# Mutations in a minibinder against a Bacteroidota DUF5063 domain-containing protein

The target is a DUF5063 domain-containing protein from Bacteroidota.

Target sequence: MDNHSKHPVFHRNVVEMLAVAFEYCRFMEKLENVDKLDLASYLLKVLPLLYVKGELLPEIEVEYPEANERFVIEEEWEGLFNHIRIILGTDDIYFTFDPPAYGWGESLKTSLAEHLADIYQDMKDFVVLYQKNSLAAKENAVAECRHLFLDHWGPRVASSLLAFHYLYHNGDKPYFANSGQ

Starting binder: DDLIDLIIKVLLIMDDDNGNNDKLLELLQRLLEVLYKGDFGDDDDDDDDDEEEGKKEAEEIIEQIKEEIKKNQ

The two are predicted to dock like this:
Amino acid sequence: MDNHSKHPVFHRNVVEMLAVAFEYCRFMEKLENVDKLDLASYLLKVLPLLYVKGELLPEIEVEYPEANERFVIEEEWEGLFNHIRIILGTDDIYFTFDPPAYGWGESLKTSLAEHLADIYQDMKDFVVLYQKNSLAAKENAVAECRHLFLDHWGPRVASSLLAFHYLYHNGDKPYFANSGQ
Amino acid sequence: DDLIDLIIKVLLIMDDDNGNNDKLLELLQRLLEVLYKGDFGDDDDDDDDDEEEGKKEAEEIIEQIKEEIKKNQ
């Protein structure tokens, strides 16, 4: 009964997800000397890692859902959002698709800074909750991270990766609203 | 070396070794715990002396990870 190391929340895939999520949060909290191309270069490495590790998260049965908790407050989210928006400037706005909601062929206009801050919120809540000294907290952290991967941060990672691919590699920005500025 | 580059190397080695590198996994887990306390301000909000001690411990763990990476190359 005391062999916590065999519990699914201690699986290698969770440790690896935690490592990548932690690194994302650490980088996003230290942006003061990061310019646009530094940001894009970093994201081209970390976004694919976040996605593959999110896809590999084990399914967790949560016994005590009352141990779930959020940590990123609105002020922290807005601070990060505004900082990234300043770094990206006119490249912040890009086009993506939401096929289930809008049907075939329609694009959506959105903010990269908004998506990156949303990813940060989900990653930070995961990291902080997982690090609590409670098995129930760890169960909720992994389960919620996996749940939000499907509907929230996973799609945001995927769409952002495409945008940063073009921003960094091509110089032309077919998905950006103000690429000429 | 940037931390992301070190993490990439660790993940590649652990995947190539078929997930049987317990020392590298242990070191990664310890690094995450140390960095979390130092960088993210644990609920305890310790003073500057604890932050500097955490940085030294993290640097030691990183060097151990680098040595373990060399053993697997």
């Amino acid at each position: 009964m005391d062999n916590h190391s065999k519990h699914p929340v201690f699986h290698r895939n969770v440790v690896e997800m935690l490592a990548v999520a932690f690194e994302y949060c650490r980088f996003m909290e230290k942006l003061e000397n990061v310019d646009k191309l530094d940001l894009a270069s970093y994201l081209l490495k970390v976004l694919p890692l976040l996605y593959v590790k999110g896809e590999l998260l084990p399914e967790i049965e949560v016994e005590y859902p009352e141990a779930n908790e959020r940590f990123v407050i609105e002020e922290e989210w807005e601070g990060l959002f505004n900082h990234i928006r300043i770094i990206l400037g006119t490249d912040d706005i890009y086009f993506t698709f939401d096929p289930p909601a809008y049907g075939w062929g329609e694009s959506l206009k959105t903010s990269l800074a908004e998506h990156l801050a949303d990813i940060y919120q989900d990653m930070k809540d995961f990291v902080v909750l997982y690090q609590k000294n409670s098995l129930a907290a760890k169960e909720n952290a992994v389960a919620e991270c996996r749940h939000l991967f499907l509907d929230h941060w996973g799609p945001r990672v995927a769409s952002s990766l495409l945008a940063f691919h073009y921003l960094y590699h091509n110089g032309d920005k077919p998905y950006f609203a103000n690429s000429g500025q | 070396d940037d931390l992301i580059d070190l993490i990439i190397k660790v993940l590649l080695i652990m995947d190539d070794d078929n997930g049987n590198n317990d020392k590298l996994l242990e070191l990664l887990q310890r690094l995450l715990e140390v960095l979390y306390k130092g960088d993210f301000g644990d609920d305890d909000d310790d003073d500057d002396d604890d932050e500097e001690e955490g940085k030294k411990e993290a640097e030691e763990i990183i060097e151990q990870i680098k040595e373990e990476i060399k053993k697997n190359q």

All structures and outcomes here are computed predictions, and none has been measured experimentally.

## G41M

The first variant places methionine at binder G41, a loop position with no stable target contact. Computed binding is essentially unchanged, and the starting binder remains the best design so far. M41 finds no lasting partner either, and the loss of a salt bridge between binder D39 and target K30 carries no evident cost.

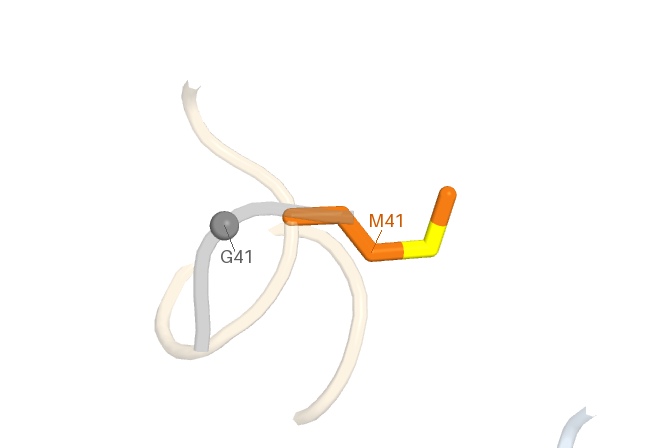
G41M, with no target residue near enough to draw; close-ups show the old side chain in gray, the new one in orange and target residues in blue. Only one of the repeated predictions is pictured each time, with dashes for its possible hydrogen bonds; the text follows the consensus of the predictions, so the two can differ.

## L28K

Binder L28, on helix 2, rests against target A19 and is replaced with lysine. The result is a large predicted loss, and the mutation is dropped. The binder can no longer be placed reliably, probably because a charged side chain is costly to bury against a small nonpolar residue.

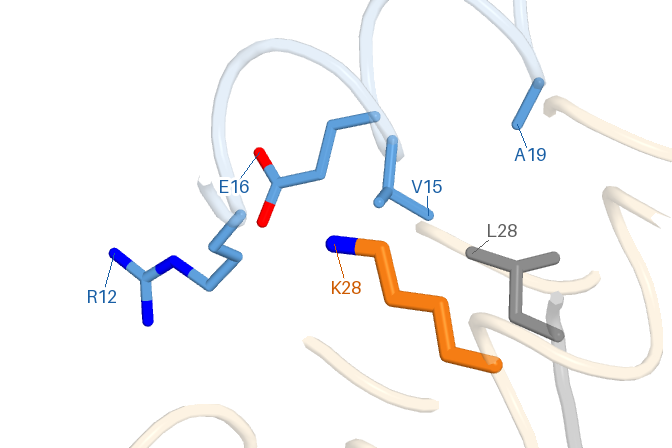
L28K overlaid on the earlier design's pose, with target R12, V15, E16 and A19.

## D15E

This mutation lengthens binder D15, on helix 1, which only grazes target R12. Computed binding holds level, so aspartate stays. E15 keeps the same charge and the same marginal contact, which may explain the indifference.

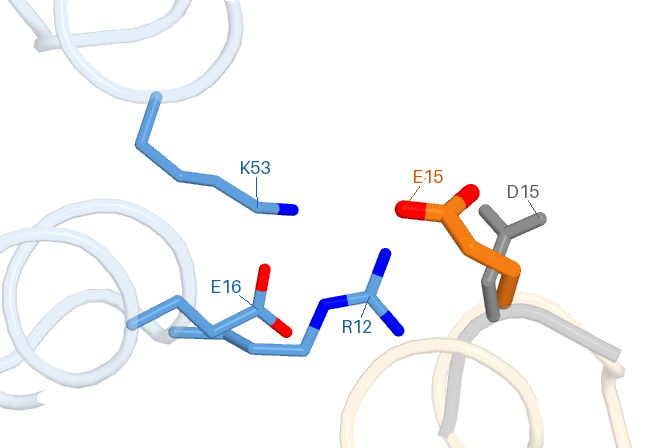
D15E beside target R12, E16 and K53.

## I7A, L32A and L35K

Three aliphatic binder residues change together: I7 lies against target E23, L32 against L18, A19 and F22, and L35 against F22. Computed binding falls steeply, and none of the mutations is kept. No dependable pose emerges. Trimming two side chains and adding a charge beside target F22 probably undermines the nonpolar interface, though the individual effects cannot be separated.

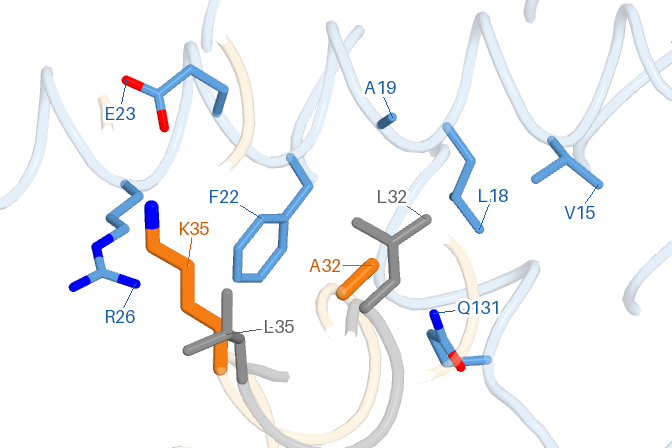
L32A and L35K overlaid on the earlier design's pose, with target L18, A19, F22 and neighbors.

## I4W

Tryptophan replaces binder I4, which sits on helix 1 among target E23, Y42, K45 and V46. This gives a predicted loss, and isoleucine is retained. The variant's placement is uncertain, but a large, rigid indole may simply not fit a site that accommodates a compact branched side chain.

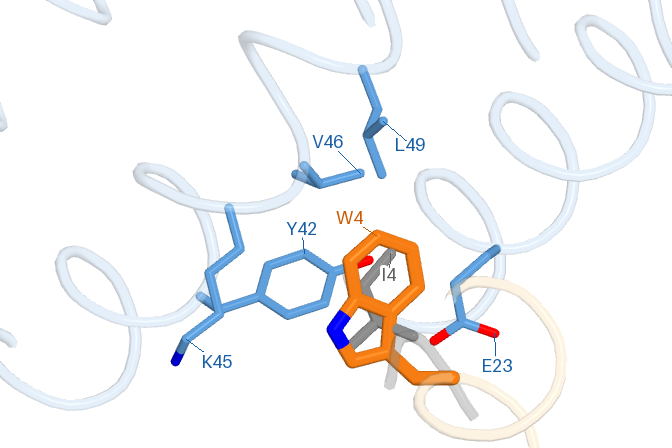
I4W among target E23, Y42, K45, V46 and L49.

## Y36I

Binder Y36, on helix 2, contacts target F22, V127 and Q131, and here becomes isoleucine. Computed binding goes up, making this the best design so far.

I36 keeps those partners and also reaches target L18. Elsewhere, binder I7 gains contact with target A19, binder L28 with target V15, and binder D39 with target F22, although D39 gives up its salt bridge to K30. The smaller aliphatic residue probably suits this largely nonpolar patch and lets the helices settle closer.

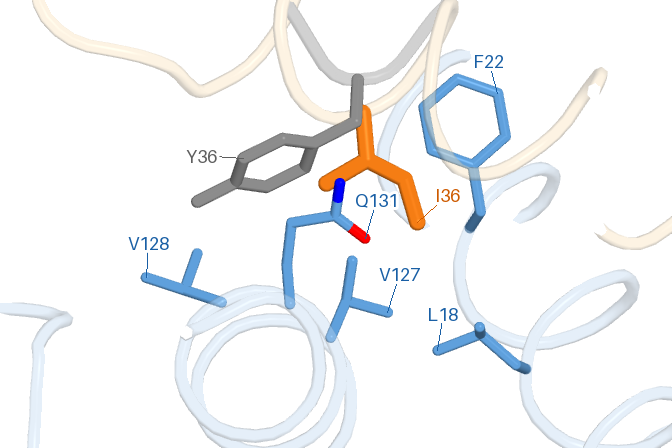
Y36I among target L18, F22, V127, V128 and Q131.

## I4H, L11K and D15T

In the Y36I design, binder I4 touches target E23, Y42 and V46, and binder L11 lies against target E16. Binder D15 forms a salt bridge with target R12 while sitting near the like-charged E16. Mutating all three brings a large predicted loss, and the variant is set aside. It has no reliable pose. Making two nonpolar positions polar plausibly outweighs any relief of charge repulsion.

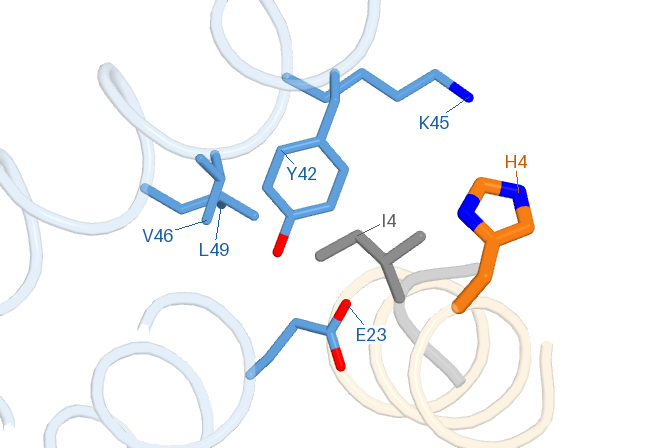
I4H overlaid on the earlier design's pose, with target E23, Y42, K45 and V46.

## L11W and L32N

Binder L11, against target E16, becomes tryptophan, while binder L32, against target L18, A19 and F22, becomes asparagine. Computed binding goes down, so both leucines stay.

W11 lies on target L49, V52 and K53 instead of E16. N32 forms a hydrogen bond to the backbone of target V15 but leaves F22. Binder L3, I4 and I7 also lose contacts, suggesting that helix 1 shifts. The new hydrogen bond may not repay burying a polar group, but either mutation could be responsible.

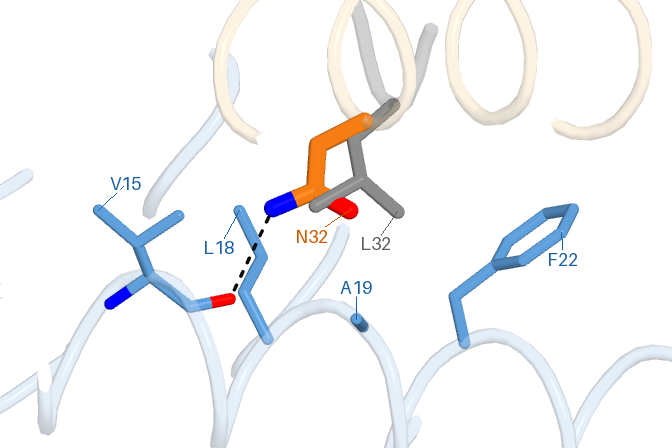
L32N beside target V15, L18, A19 and F22.

## I8Y

Binder I8, on helix 1, touches target L49 and is exchanged for tyrosine. There is no clear predicted change, and the mutation is not carried forward. Y8 keeps L49, lies against target K45 and forms a hydrogen bond to its backbone. The site appears to have room for a ring, but the added contacts bring no computed benefit.

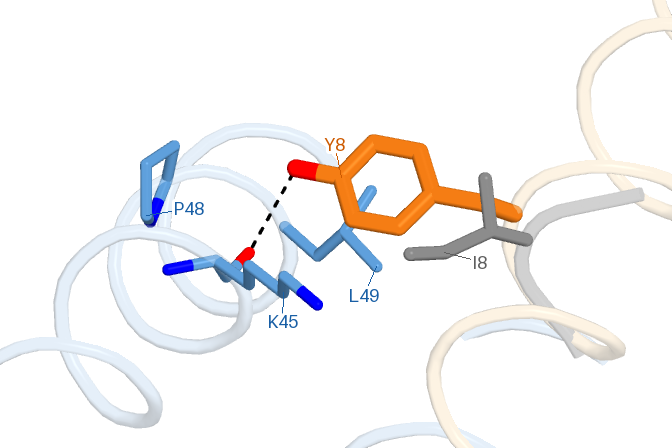
I8Y beside target K45, P48 and L49.

## L3R, I4Y and I36N

Binder L3 contacts target R26; binder I4 contacts target E23, Y42 and V46; and binder I36 contacts target L18, F22, V127 and Q131. With all three replaced, computed binding drops sharply, and the Y36I design stands. No trustworthy pose is found. Possible causes are arginine facing arginine, another ring at position 4, and a polar amide in the nonpolar site at position 36.

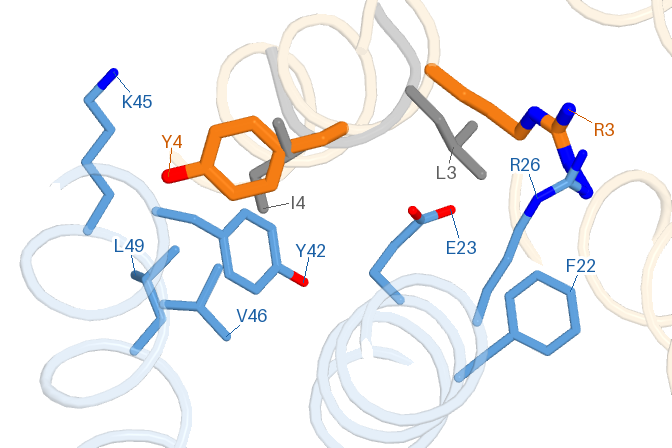
I4Y and L3R near target F22, E23, R26, Y42 and V46.

## L3F, M14F and L25F

Phenylalanine enters three binder positions. L3 touches target R26, L25 touches target R12 and V15, and M14 lies against target R12 and E16, with a backbone hydrogen bond to R12. The combination yields a predicted gain and becomes the best design so far.

F3 extends across target F22, E23 and R26. F14 and F25 keep their predecessors' partners, although the hydrogen bond disappears, as does binder I7's contact with target E23. Flat rings can cover arginine side chains and other aromatics well, which may explain the gain, but no single mutation can be credited.

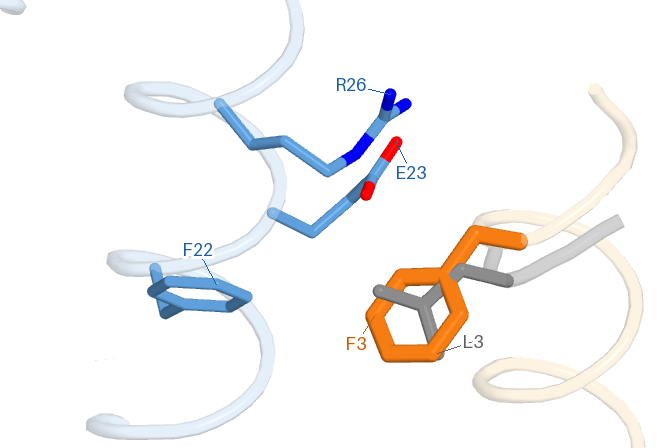
L3F beside target F22, E23 and R26.

## F14L, L35M and I36F

In the updated binder, F14 lies against target R12 and E16, L35 against F22, and I36 against L18, F22, V127 and Q131. Changing them together produces a predicted loss, and the variant is discarded.

L14 only brushes its partners, M35 adds target R26, and F36 trades target L18 for V128. Binder D15 gains a salt bridge to target K53, but binder F3 leaves target F22 and binder F40 leaves target C25 and V127. Like the original tyrosine, F36 misses L18, so a ring may fit poorly here; reduced coverage at position 14 could also contribute.

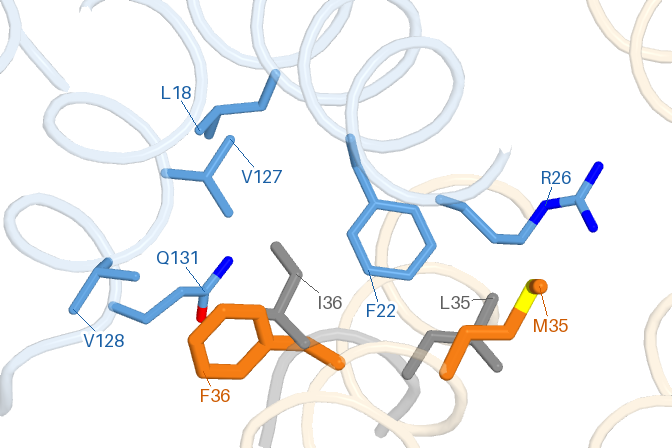
I36F and L35M with target L18, F22, R26, V127, V128 and Q131.

## Q29L

Leucine replaces binder Q29, which lies on helix 2 against target V15. A large predicted loss follows, so glutamine stays. L29 still touches V15, and the contacts do not explain the result.

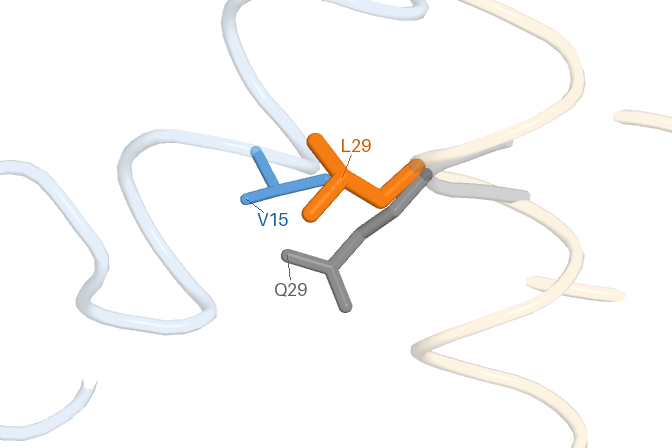
Q29L beside target V15.

## D15N and L32I

Binder D15, close to the like-charged target E16, is neutralized, and binder L32, against target L18, A19 and F22, becomes isoleucine. Computed binding declines, and neither mutation is adopted. N15 has no stable partner, I32 misses F22, and binder I36 loses target L18. Branching near the backbone at position 32 may disturb the local fit, though D15N could share the cost.

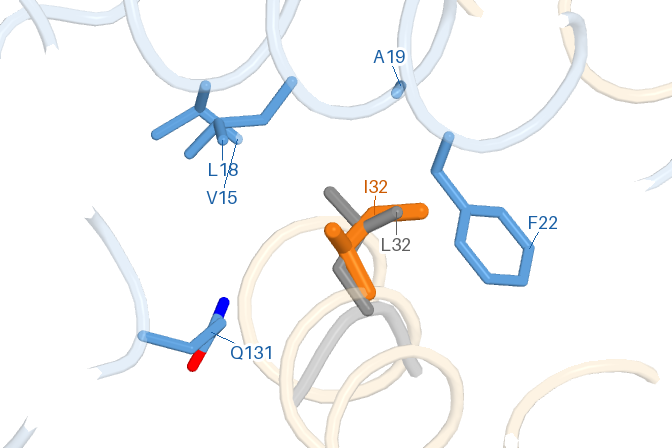
L32I among target V15, L18, A19, F22 and Q131.

## I7V and L32V

Valine shortens binder I7, which touches target A19, and binder L32, which touches target L18, A19 and F22. The predicted loss is large, and the best design so far is unchanged.

V7 merely grazes target V20, and V32 no longer reaches F22. Binder F14 loses target R12 and binder I36 loses target L18, while binder D22 gains a salt bridge to R12. The shorter side chains probably leave the center of the interface underfilled.

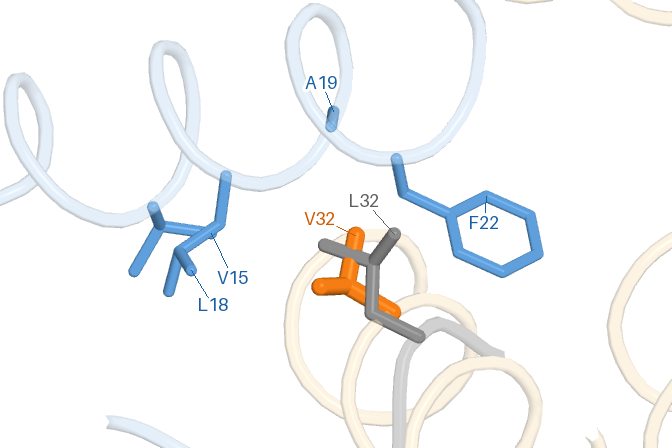
L32V beside target V15, L18, A19 and F22.

## L28R and L32F

Binder L28 covers target V15 and A19, and binder L32, one turn along, covers target L18, A19 and F22. With arginine and phenylalanine in their places, computed binding goes far down, and both leucines are retained. The pose becomes unreliable. As with L28K, a buried charge is a likely cause, and the ring may add crowding.

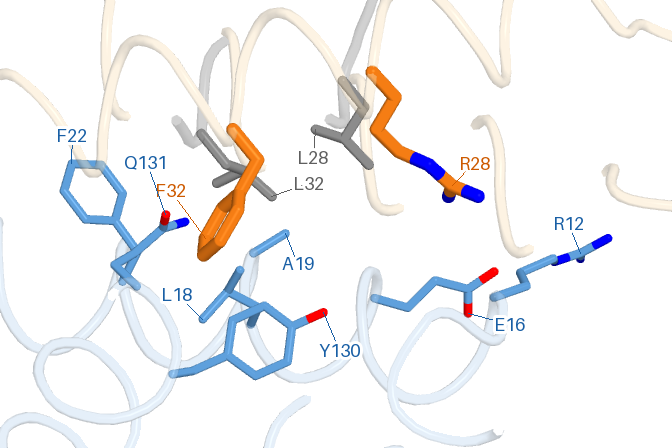
L32F and L28R overlaid on the earlier design's pose, with target R12, E16, L18, A19 and F22.

## D42E

Binder D42, a loop residue without a lasting target contact, is lengthened to glutamate. Computed binding stays about the same, and the mutation is not kept. E42 only skims target F71, probably too lightly to matter.

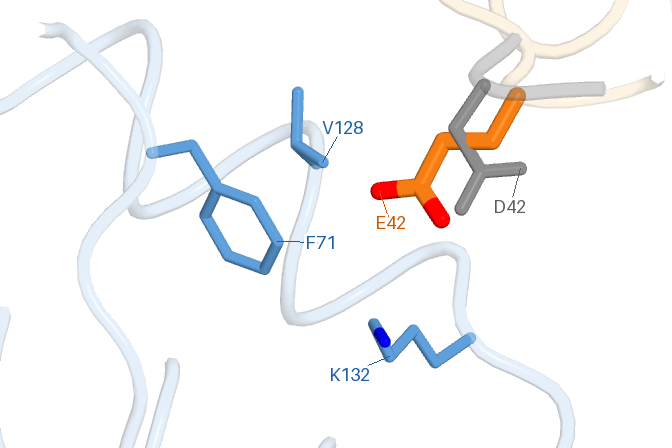
D42E near target F71, V128 and K132.

## L11F and L35M

Binder L11 lies against target E16 and K53, and binder L35 against target F22. Substituting phenylalanine and methionine gives a predicted gain, and both mutations are carried forward.

F11 keeps its partners and adds target V20, while M35 stays on F22. Binder I7 regains target E23 and binder D39 forms a salt bridge with target R26, although binder L32 loses F22. The ring's wider coverage is a plausible source of the gain, but the mutations are not tested separately, and L35M also appears in an earlier predicted loss.

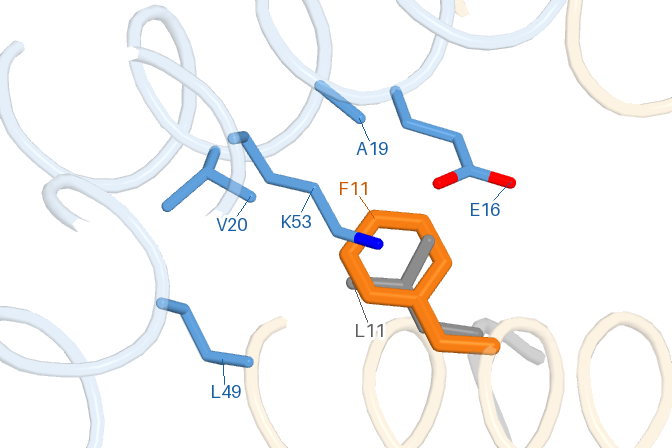
L11F among target E16, A19, V20, L49 and K53.

## The final design

The best design overall carries L3F, L11F, M14F, L25F, L35M and Y36I. It shows a large predicted gain over the starting binder, and its interface is modelled with confidence.

Final binder: DDFIDLIIKVFLIFDDDNGNNDKLFELLQRLLEVMIKGDFGDDDDDDDDDEEEGKKEAEEIIEQIKEEIKKNQ

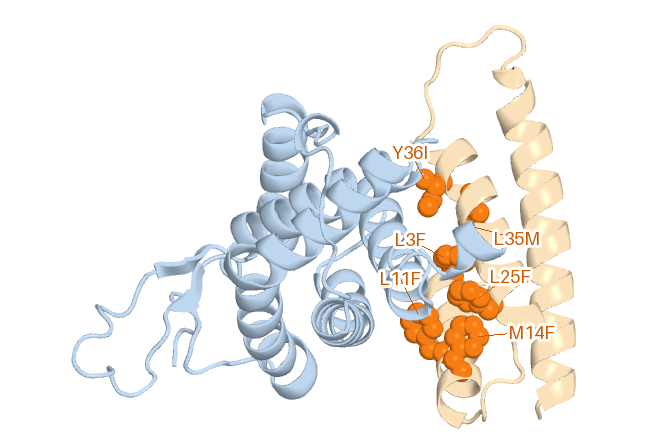
The final complex, with the target in pale blue, the binder in pale orange and side chains that differ from the start as orange spheres.

## What the predictions favor

The predictions favor two binder helices covering the nonpolar surface formed by target V15, L18, A19 and F22. Its center is best served by medium aliphatic side chains: isoleucine at binder positions 7 and 36, leucine at 28 and 32, and methionine or leucine at 35. Every replacement of L32 comes with a predicted loss, though always alongside other mutations. Isoleucine is also preferred at position 4, against target E23, Y42 and V46.

Around this center, phenylalanine is favored, in combination, at binder positions 3, 11, 14 and 25, where it covers target F22, V20 and the long side chains of R12, E16, E23 and K53. Binder F40 spans target F22, C25, E29, K124, V127 and V128, and binder D5 and D39 pair with target K45 and R26, but these positions are not varied.

The predictions argue against positive charge at binder position 28, rings at 4 and 36, shorter or polar residues in the center, and leucine in place of Q29. The single mutations at binder positions 8, 15, 41 and 42 offer no computed advantage, and an added hydrogen bond or salt bridge does not by itself signal a predicted gain.